The target is a DUF7736 domain-containing protein from Enterococcus, possibly a single domain of it: MKRLTERQAFVVTCWSGVLFMDYGRFWQIAEECLGNTIINDEFANPELWKKLKEKTKDDFNDLVFHQEKVK

The starting binder is a 122-residue nanobody (VHH): QVQLVESGGGSVQPGESLRLSCQASGRISSLITMAWYRQAPGKQRELVARITIDGNTEYGDSAWGRFTISRDNTRNTVYLQMTSLNVEDTAVYYCNGVKFYNPLTGEGGNYWGRGTQVTVSS

Computed backbone of the complex, before any changes:
């Protein structure tokens, strides 16, 4: 296992509240993820993070519980 | 809790410059963004400038080209350098700081200073 991909860093950020990537890039992906504009203040709001966690639940489960898929 | 303390406000003549400072204190080790907003009497608070922890900046329409925001992450301080001031820049300037909500600790917030008055008059 090596460095996180950008998607993995986004997912870990959503589930931890700790920034693992460039903030501007995280913000952009978060807006794409939710399908709407996010105002900066909303990152202090638990409801935004609940939505981000729901949208990334499968990705997070794959990251945490996934066994490497064999070709 | 985070406390934000502004300084550097005052009275100046049109065309002059002024530098505002805002220092964050309290328990935070970092803020993800810091910003300046302003509110003139009878108007809504508006964004003047924002800077992220990455150093990326965003400016409100009224500040573009005249104001510069900068951040010293070591001191948790943000500055607003204002140049070419005019009477329309008269307002109370507020410092703002945002910390991500952390679902593991339940900490996070949107923090505001008490404001500093800037007055531009002949």
């Amino acid at each position: 296992m090596k460095r996180l991909t950008e998607r993995q860093a986004f997912v870990v950020t959503c589930w931890s509240g700790v920034l693992f990537m460039d903030y501007g890039r995280f913000w952009q992906i978060a807006e794409e993820c939710l399908g709407n504009t996010i105002i900066n203040d909303e990152f202090a709001n638990p409801e935004l993070w609940k939505k981000l966690k729901e949208k990334t639940k499968d990705d997070f489960n794959d990251l945490v519980f996934h066994q490497e898929k064999v070709k | 809790q985070v406390q934000l303390v502004e300084s550097g406000g005052g009275s100046v003549q049109p065309g002059e410059s002024l530098r505002l400072s805002c220092q964050a204190s309290g328990r935070i080790s970092s803020l993800i963004t810091m910003a300046w907003y302003r509110q003139a009497p009878g108007k809504q608070r508006e964004l003047v400038a924002r800077i992220t922890i990455d150093g990326n900046t965003e400016y409100g329409d009224s500040a573009w080209g005249r104001f510069t925001i900068s951040r010293d992450n070591t001191r948790n301080t943000v500055y607003l350098q204002m140049t070419s001031l005019n009477v329309e820049d008269t307002a109370v300037y507020y410092c703002n700081g945002v910390k991500f909500y952390n679902p593991l600790t339940g900490e996070g917030g949107n923090y505001w200073g008490r404001g500093t008055q800037v007055t531009v008059s002949s």

The target's site comprises helical residues T13–S16, Y23, G24, F26, N40, D41, F43, A44, P46, W49 and K53, with G17–L19 and N45 in loops. Numbering is sequential along each chain, not by an antibody scheme. All structures and binding outcomes here come from computation, not measurement. Each candidate makes substitutions in the parent, the best binder so far, and is compared with it.

## Candidate 1: K99T/N102Q

What does the CDR3 pair K99T/N102Q do? Predicted affinity is essentially unchanged, and the parent stays. T99, like the lysine before it, only grazes the target's F43 and A44. N102 brushes the target's S16 and G17, while the longer Q102 settles against G17, with no net benefit for the pair.

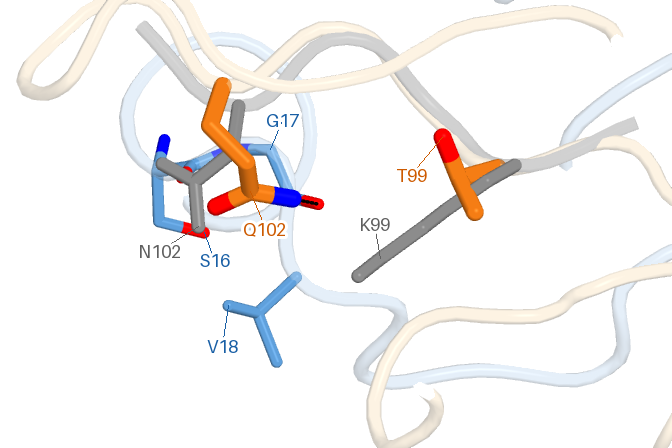
N102Q and K99T with target S16, G17 and V18; in all close-ups, old side chains are gray, new ones orange and target residues blue. In every panel, a dashed line is a polar contact in that particular model; a bond that most other predictions lack is treated as absent in the text.

## Candidate 2: I32F/N56P

How does I32F/N56P compare? It ranks lower and is set aside. In the parent, CDR1's I32 lies against the target's Y23, and CDR2's N56 has no lasting contact. The candidate cannot be placed reliably on the target. The phenyl ring may crowd Y23, or proline may distort CDR2, but the pair cannot tell us which.

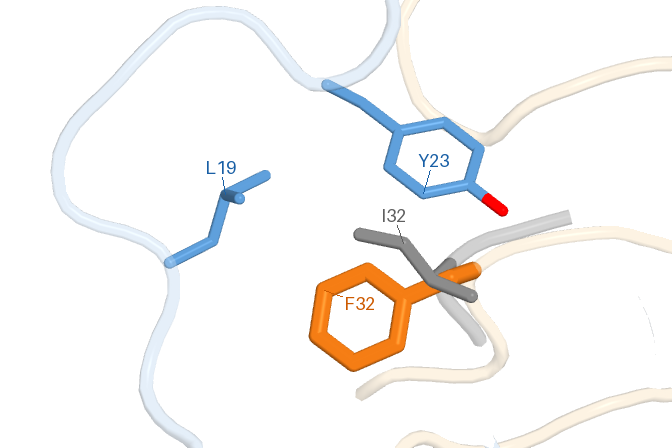
I32F with target L19 and Y23.

## Candidate 3: F100L

What follows from F100L in CDR3? Predicted affinity falls. The parent's F100 nestles among the target's T13, G17, L19, Y23, F26, F43 and W49, a pocket rich in aromatic rings. No dependable binding geometry emerges with leucine, which is hydrophobic too but probably too small, and lacks a ring to meet the others.

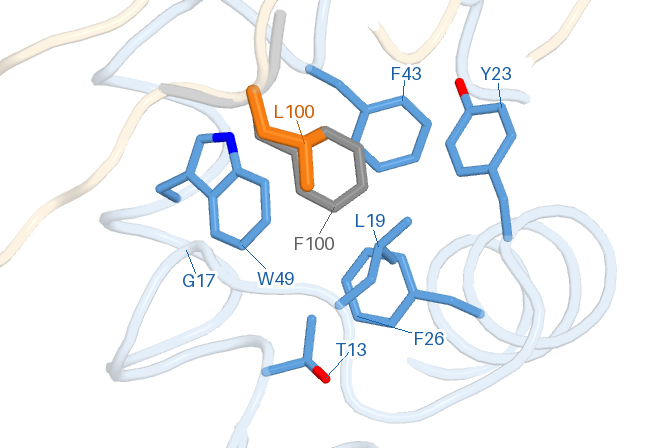
F100L with target T13, G17, L19, Y23, F26, F43 and W49.

## Candidate 4: D54R

What is the effect of reversing a CDR2 charge with D54R? The candidate underperforms in silico. D54 lies against the target's Y23 and the like-charged D22, and hydrogen-bonds to the backbone of Y23 and G24. Arginine would remove the repulsion, yet its placement is uncertain. A long cation may be a poor substitute for a short hydrogen-bond acceptor here.

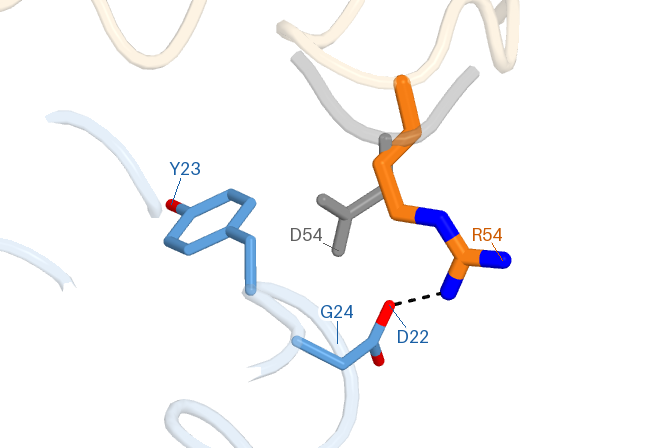
D54R with target D22, Y23 and G24.

## Candidate 5: T52F

How does T52F in CDR2 fare? It is predicted to be neutral, so the parent remains. T52 contacts the target's Y23, and phenylalanine extends that contact to W27. Meanwhile the binder's D54 loses its packing with Y23 and its hydrogen bond to G24's backbone. The gain and the losses plausibly cancel.

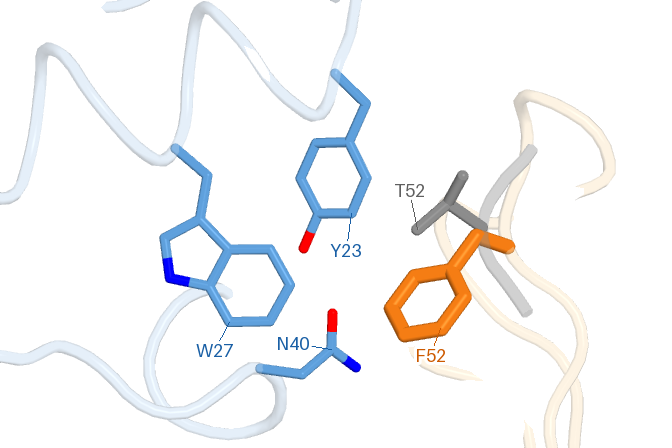
T52F with target Y23, W27 and N40.

## Candidate 6: I32V

What happens when I32V shortens a CDR1 side chain? The ranking holds about level, and the parent is kept. Valine rests on the target's Y23 as isoleucine does, though the binder's Y101 loses contact with the target's A44. Either branched hydrophobic side chain seems to serve at position 32.

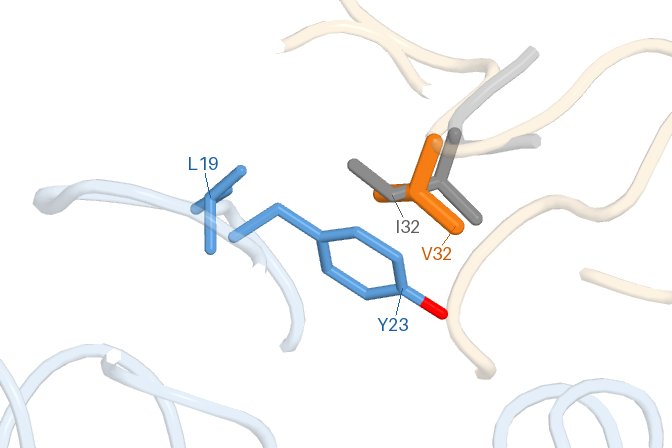
I32V with target L19 and Y23.

## Candidate 7: Y101L/L104Y

What comes of Y101L/L104Y in CDR3? The pair is predicted to be deleterious. The parent's Y101 lies against the target's A44, P46 and W49 and forms a backbone-to-backbone hydrogen bond with F43, while L104 touches the target's S16. The candidate's binding mode is unresolved. Losing a ring beside proline and tryptophan could be costly, but so could the added bulk at 104.

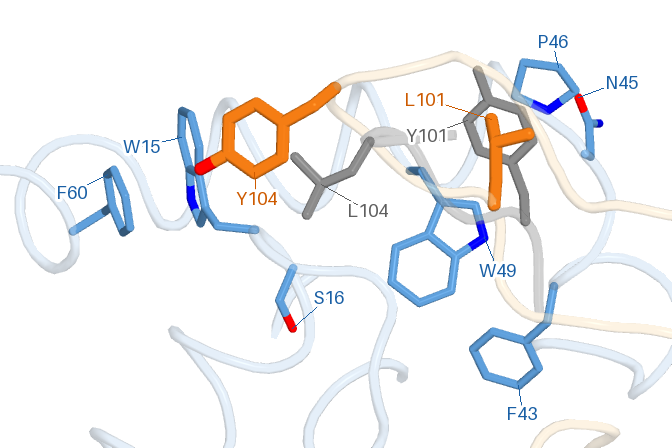
Y101L and L104Y with target W15, S16, F43, N45, P46, W49 and F60.

## Candidate 8: K99Y

How does K99Y affect the design? Predicted affinity rises, and this candidate becomes the parent. Like lysine, Y99 hardly reaches the target's F43 and A44, so its own contacts do not explain the result. Elsewhere, CDR1's S30 gains a backbone-to-backbone hydrogen bond with the target's G17 and a hydrogen bond to L19's backbone, while the binder's D54 loses its bond to G24. Tyrosine may act indirectly, by influencing how the binder's loops sit.

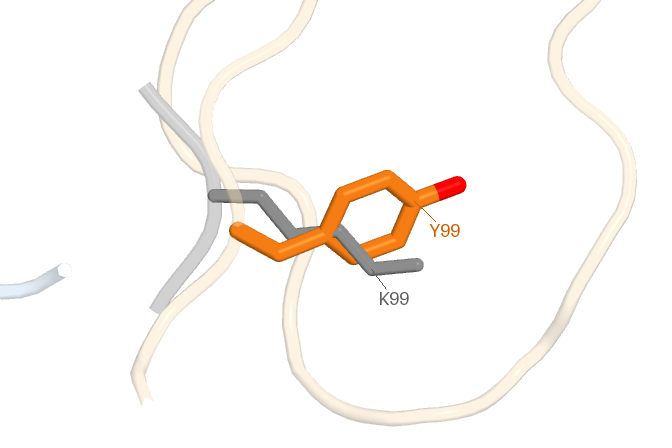
K99Y, with no target residue near enough to be drawn.

## Candidate 9: I32P

Where does I32P rank? Far lower than the parent. I32 packs against the target's Y23, and the proline version finds no convincing placement. Since valine is tolerated, the smaller size is an unlikely cause. Proline's restricted backbone and missing amide hydrogen more probably disturb CDR1.

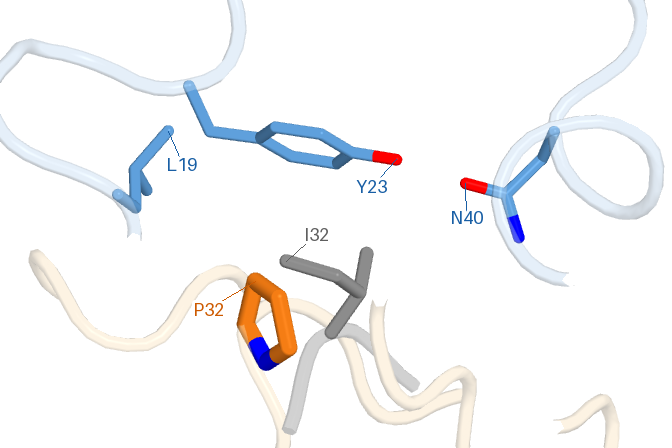
I32P with target L19, Y23 and N40.

## Candidate 10: Y99P

What does Y99P do to CDR3? Predicted affinity falls sharply. Y99 only skims the target's F43 and A44, yet with proline the modelled complex becomes unreliable. Lysine, threonine and tyrosine are all accommodated here, so the likely problem is a backbone constraint right beside the binder's pocket-filling F100.

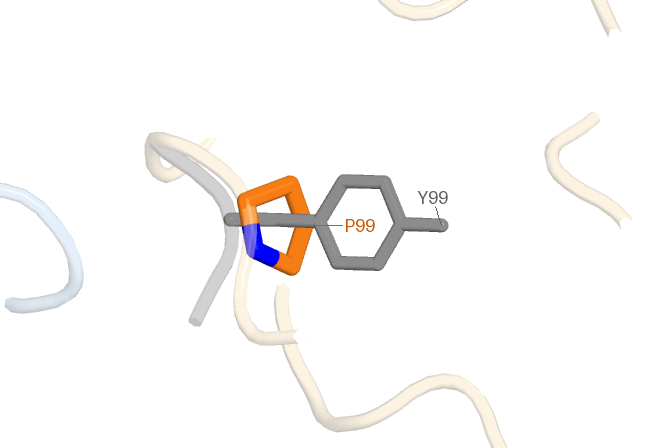
Y99P, with no target residue near enough to be drawn.

## Candidate 11: F100W

How does the larger ring of F100W fare? It is predicted to be strongly deleterious. F100 is enclosed by the target's T13, G17, L19, Y23, F26, F43 and W49, and tryptophan yields no trustworthy fit. With leucine also ranking lower, the pocket appears closely matched to a phenyl ring.

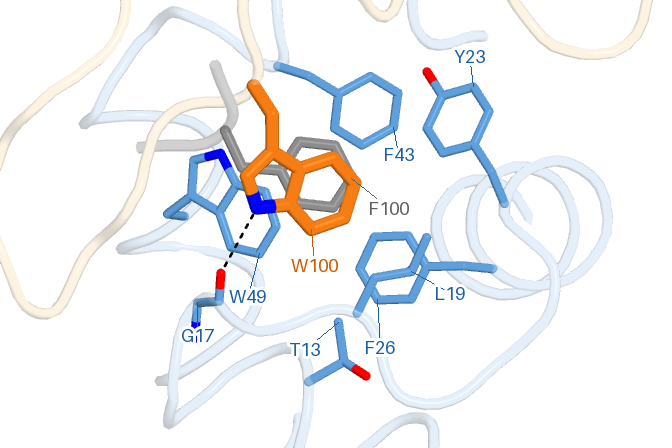
F100W with target T13, G17, L19, Y23, F26, F43 and W49.

## Candidate 12: P103S

What results from P103S in CDR3? The candidate outperforms the parent in silico and replaces it. P103 lies against the target's W15, S16 and K53. Serine keeps the W15 packing, adds a backbone-to-backbone hydrogen bond with it, and hydrogen-bonds to C14's backbone. Its amide hydrogen and hydroxyl, which proline lacks, probably suit the exposed carbonyls at this helix end.

The wider interface shifts too. The binder's R50 gains a salt bridge to the target's D41, its V98 meets A44, and its Y101 changes backbone partner from F43 to G17. The binder's F100 and L104 lose contact with L19 and S16, respectively.

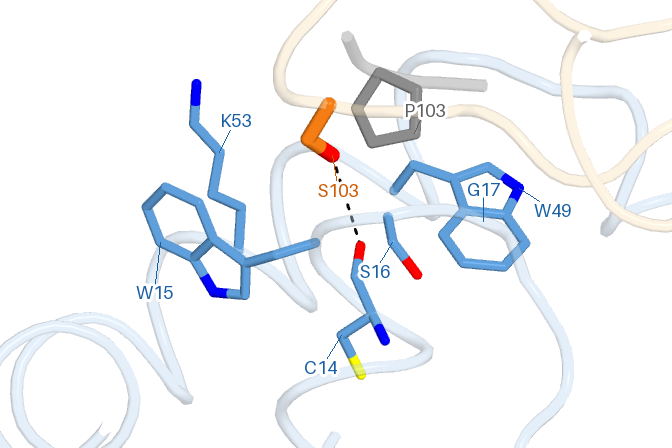
P103S with target C14, W15, S16, G17, W49 and K53.

## Candidate 13: I53M

What does I53M in CDR2 bring? A steep fall in predicted affinity. I53 sits against the target's Y23, whereas the methionine version has no well-defined position on the target. Both residues are hydrophobic, so isoleucine's compact, branched shape may be what matters.

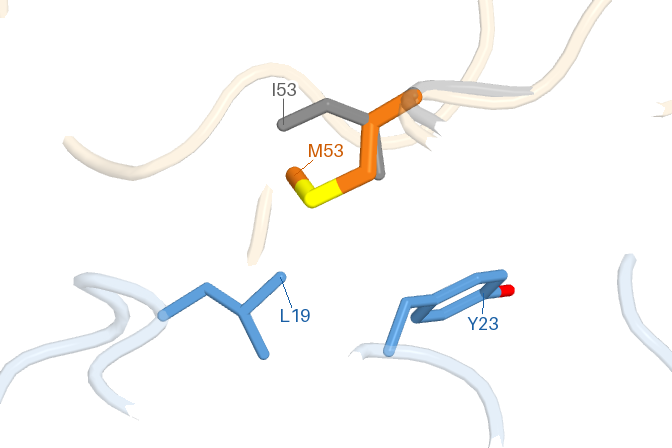
I53M, laid onto the parent's pose, with target L19 and Y23.

## Candidate 14: F100W

How does F100W behave in the parent carrying S103? It ranks far lower. F100 no longer touches the target's L19 but is still surrounded by T13, G17, Y23, F26, F43 and W49. Tryptophan again leaves the binding mode in doubt, suggesting that the shifted interface offers no extra room.

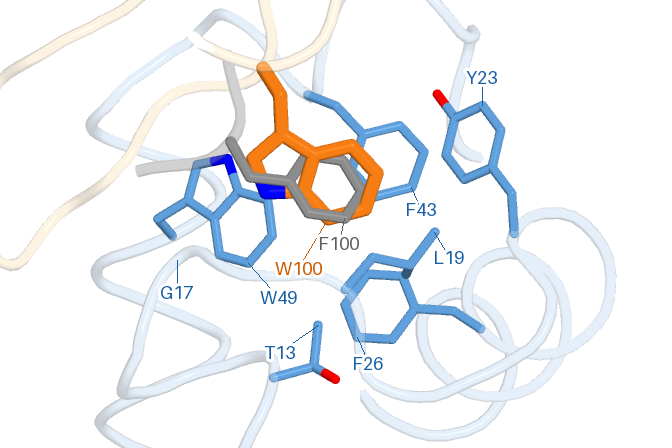
F100W with target T13, G17, L19, Y23, F26, F43 and W49.

## Candidate 15: S30D

What is the effect of S30D in CDR1? The candidate underperforms badly in silico. S30 hydrogen-bonds to the backbone of the target's G17 and L19, and no reliable arrangement is found with aspartate. A carboxylate cannot donate a hydrogen bond as a hydroxyl can, and its charge may be costly to bury against this loop.

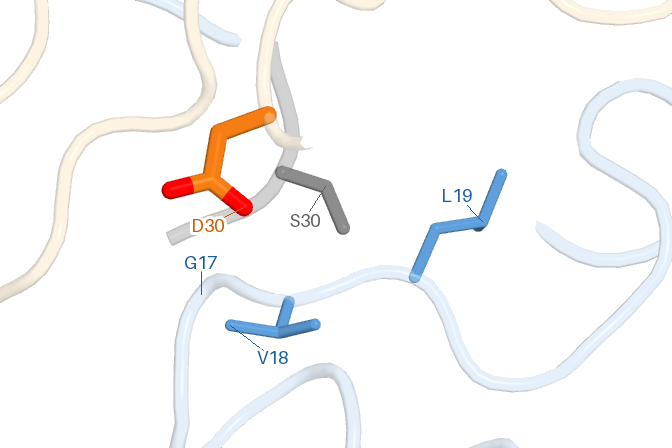
S30D with target G17, V18 and L19.

## Candidate 16: R50K/V98M

How does R50K/V98M, spanning CDR2 and CDR3, compare? Predicted affinity rises greatly, making this the new parent. K50 preserves arginine's salt bridge to the target's D41. V98 touches only the target's A44, while the longer M98 also reaches F43. The binder's Y101 now packs against A44 and hydrogen-bonds to its backbone. Fuller coverage of this hydrophobic patch is a plausible explanation, but neither substitution is tried alone, so the credit belongs to the pair.

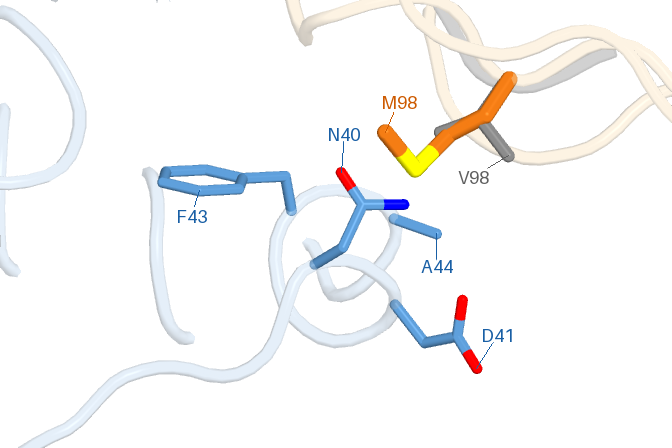
V98M with target N40, D41, F43 and A44.

## Candidate 17: Y101F

What happens when Y101F removes a hydroxyl? The substitution is predicted to be highly deleterious. Y101 lies against the target's A44, P46 and W49, pairs backbone to backbone with G17, and hydrogen-bonds to A44's backbone. Phenylalanine retains the ring but cannot be positioned with confidence. The hydroxyl, which the earlier leucine also lacks, probably helps secure this residue.

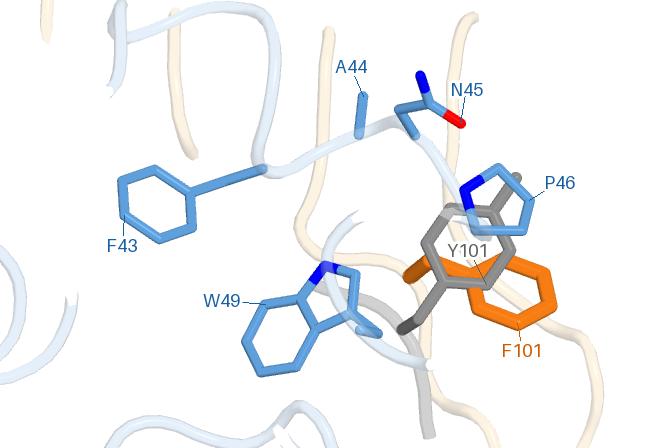
Y101F with target F43, A44, N45, P46 and W49.

## Candidate 18: D54R

How does D54R fare in the present parent? It ranks far lower, and the parent stands. D54 now only brushes the target's Y23 and G24, yet arginine again gives an uncertain complex. Such slight contacts do not explain the drop, so the earlier hydrogen bonds cannot be the whole story. Arginine's bulk or an effect on CDR2's shape may contribute.

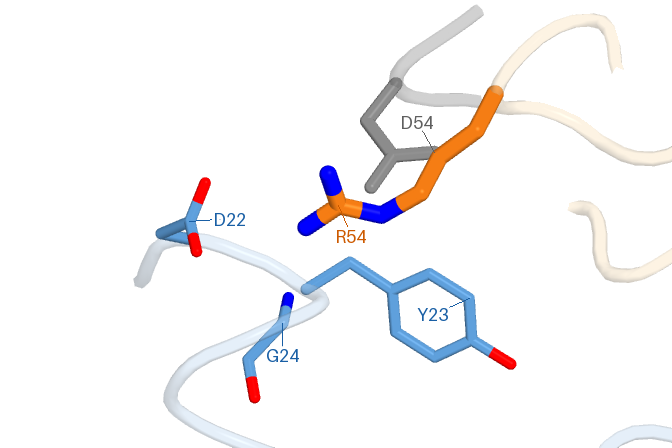
D54R with target D22, Y23 and G24.

## What this target wants

The best design is candidate 16, which carries R50K/V98M/K99Y/P103S, ranks far higher than the starting nanobody and has a confidently predicted interface: QVQLVESGGGSVQPGESLRLSCQASGRISSLITMAWYRQAPGKQRELVAKITIDGNTEYGDSAWGRFTISRDNTRNTVYLQMTSLNVEDTAVYYCNGMYFYNSLTGEGGNYWGRGTQVTVSS

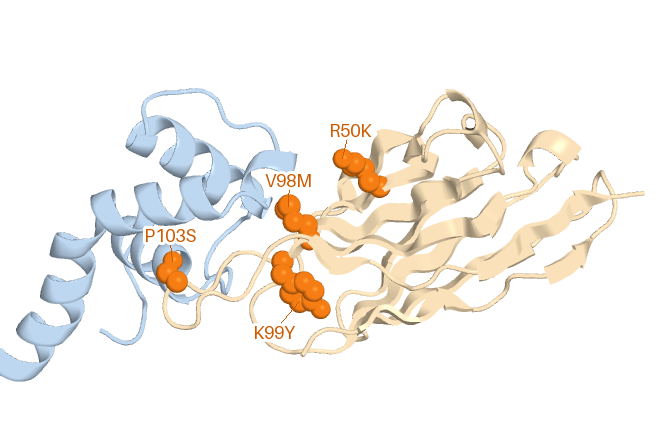
The final complex, with the target pale blue, the binder pale orange and the side chains that differ from the start as orange spheres.

The predictions favor an interface centered on CDR3, with phenylalanine at 100 in the target's aromatic pocket and tyrosine at 101 against the target's A44, P46 and W49. Serine is preferred over proline at 103, where it joins the binder's N102 and L104 in hydrogen-bonding to the backbone of the target's C14–S16. Methionine at 98, covering the target's F43 and A44, is favored together with lysine at 50, paired with the target's D41. Tyrosine at 99 helps despite minimal contact.

In the other loops, the predictions favor a small serine at 30 against the target's G17–L19, and isoleucine or valine at 32 and isoleucine at 53 against the target's Y23. Position 52 accepts threonine or phenylalanine. The binder's T33, never varied, hydrogen-bonds to the target's N40.

The predictions argue against proline at 32 or 99, leucine or tryptophan at 100, loss of the hydroxyl at 101, aspartate at 30, methionine at 53 and arginine at 54.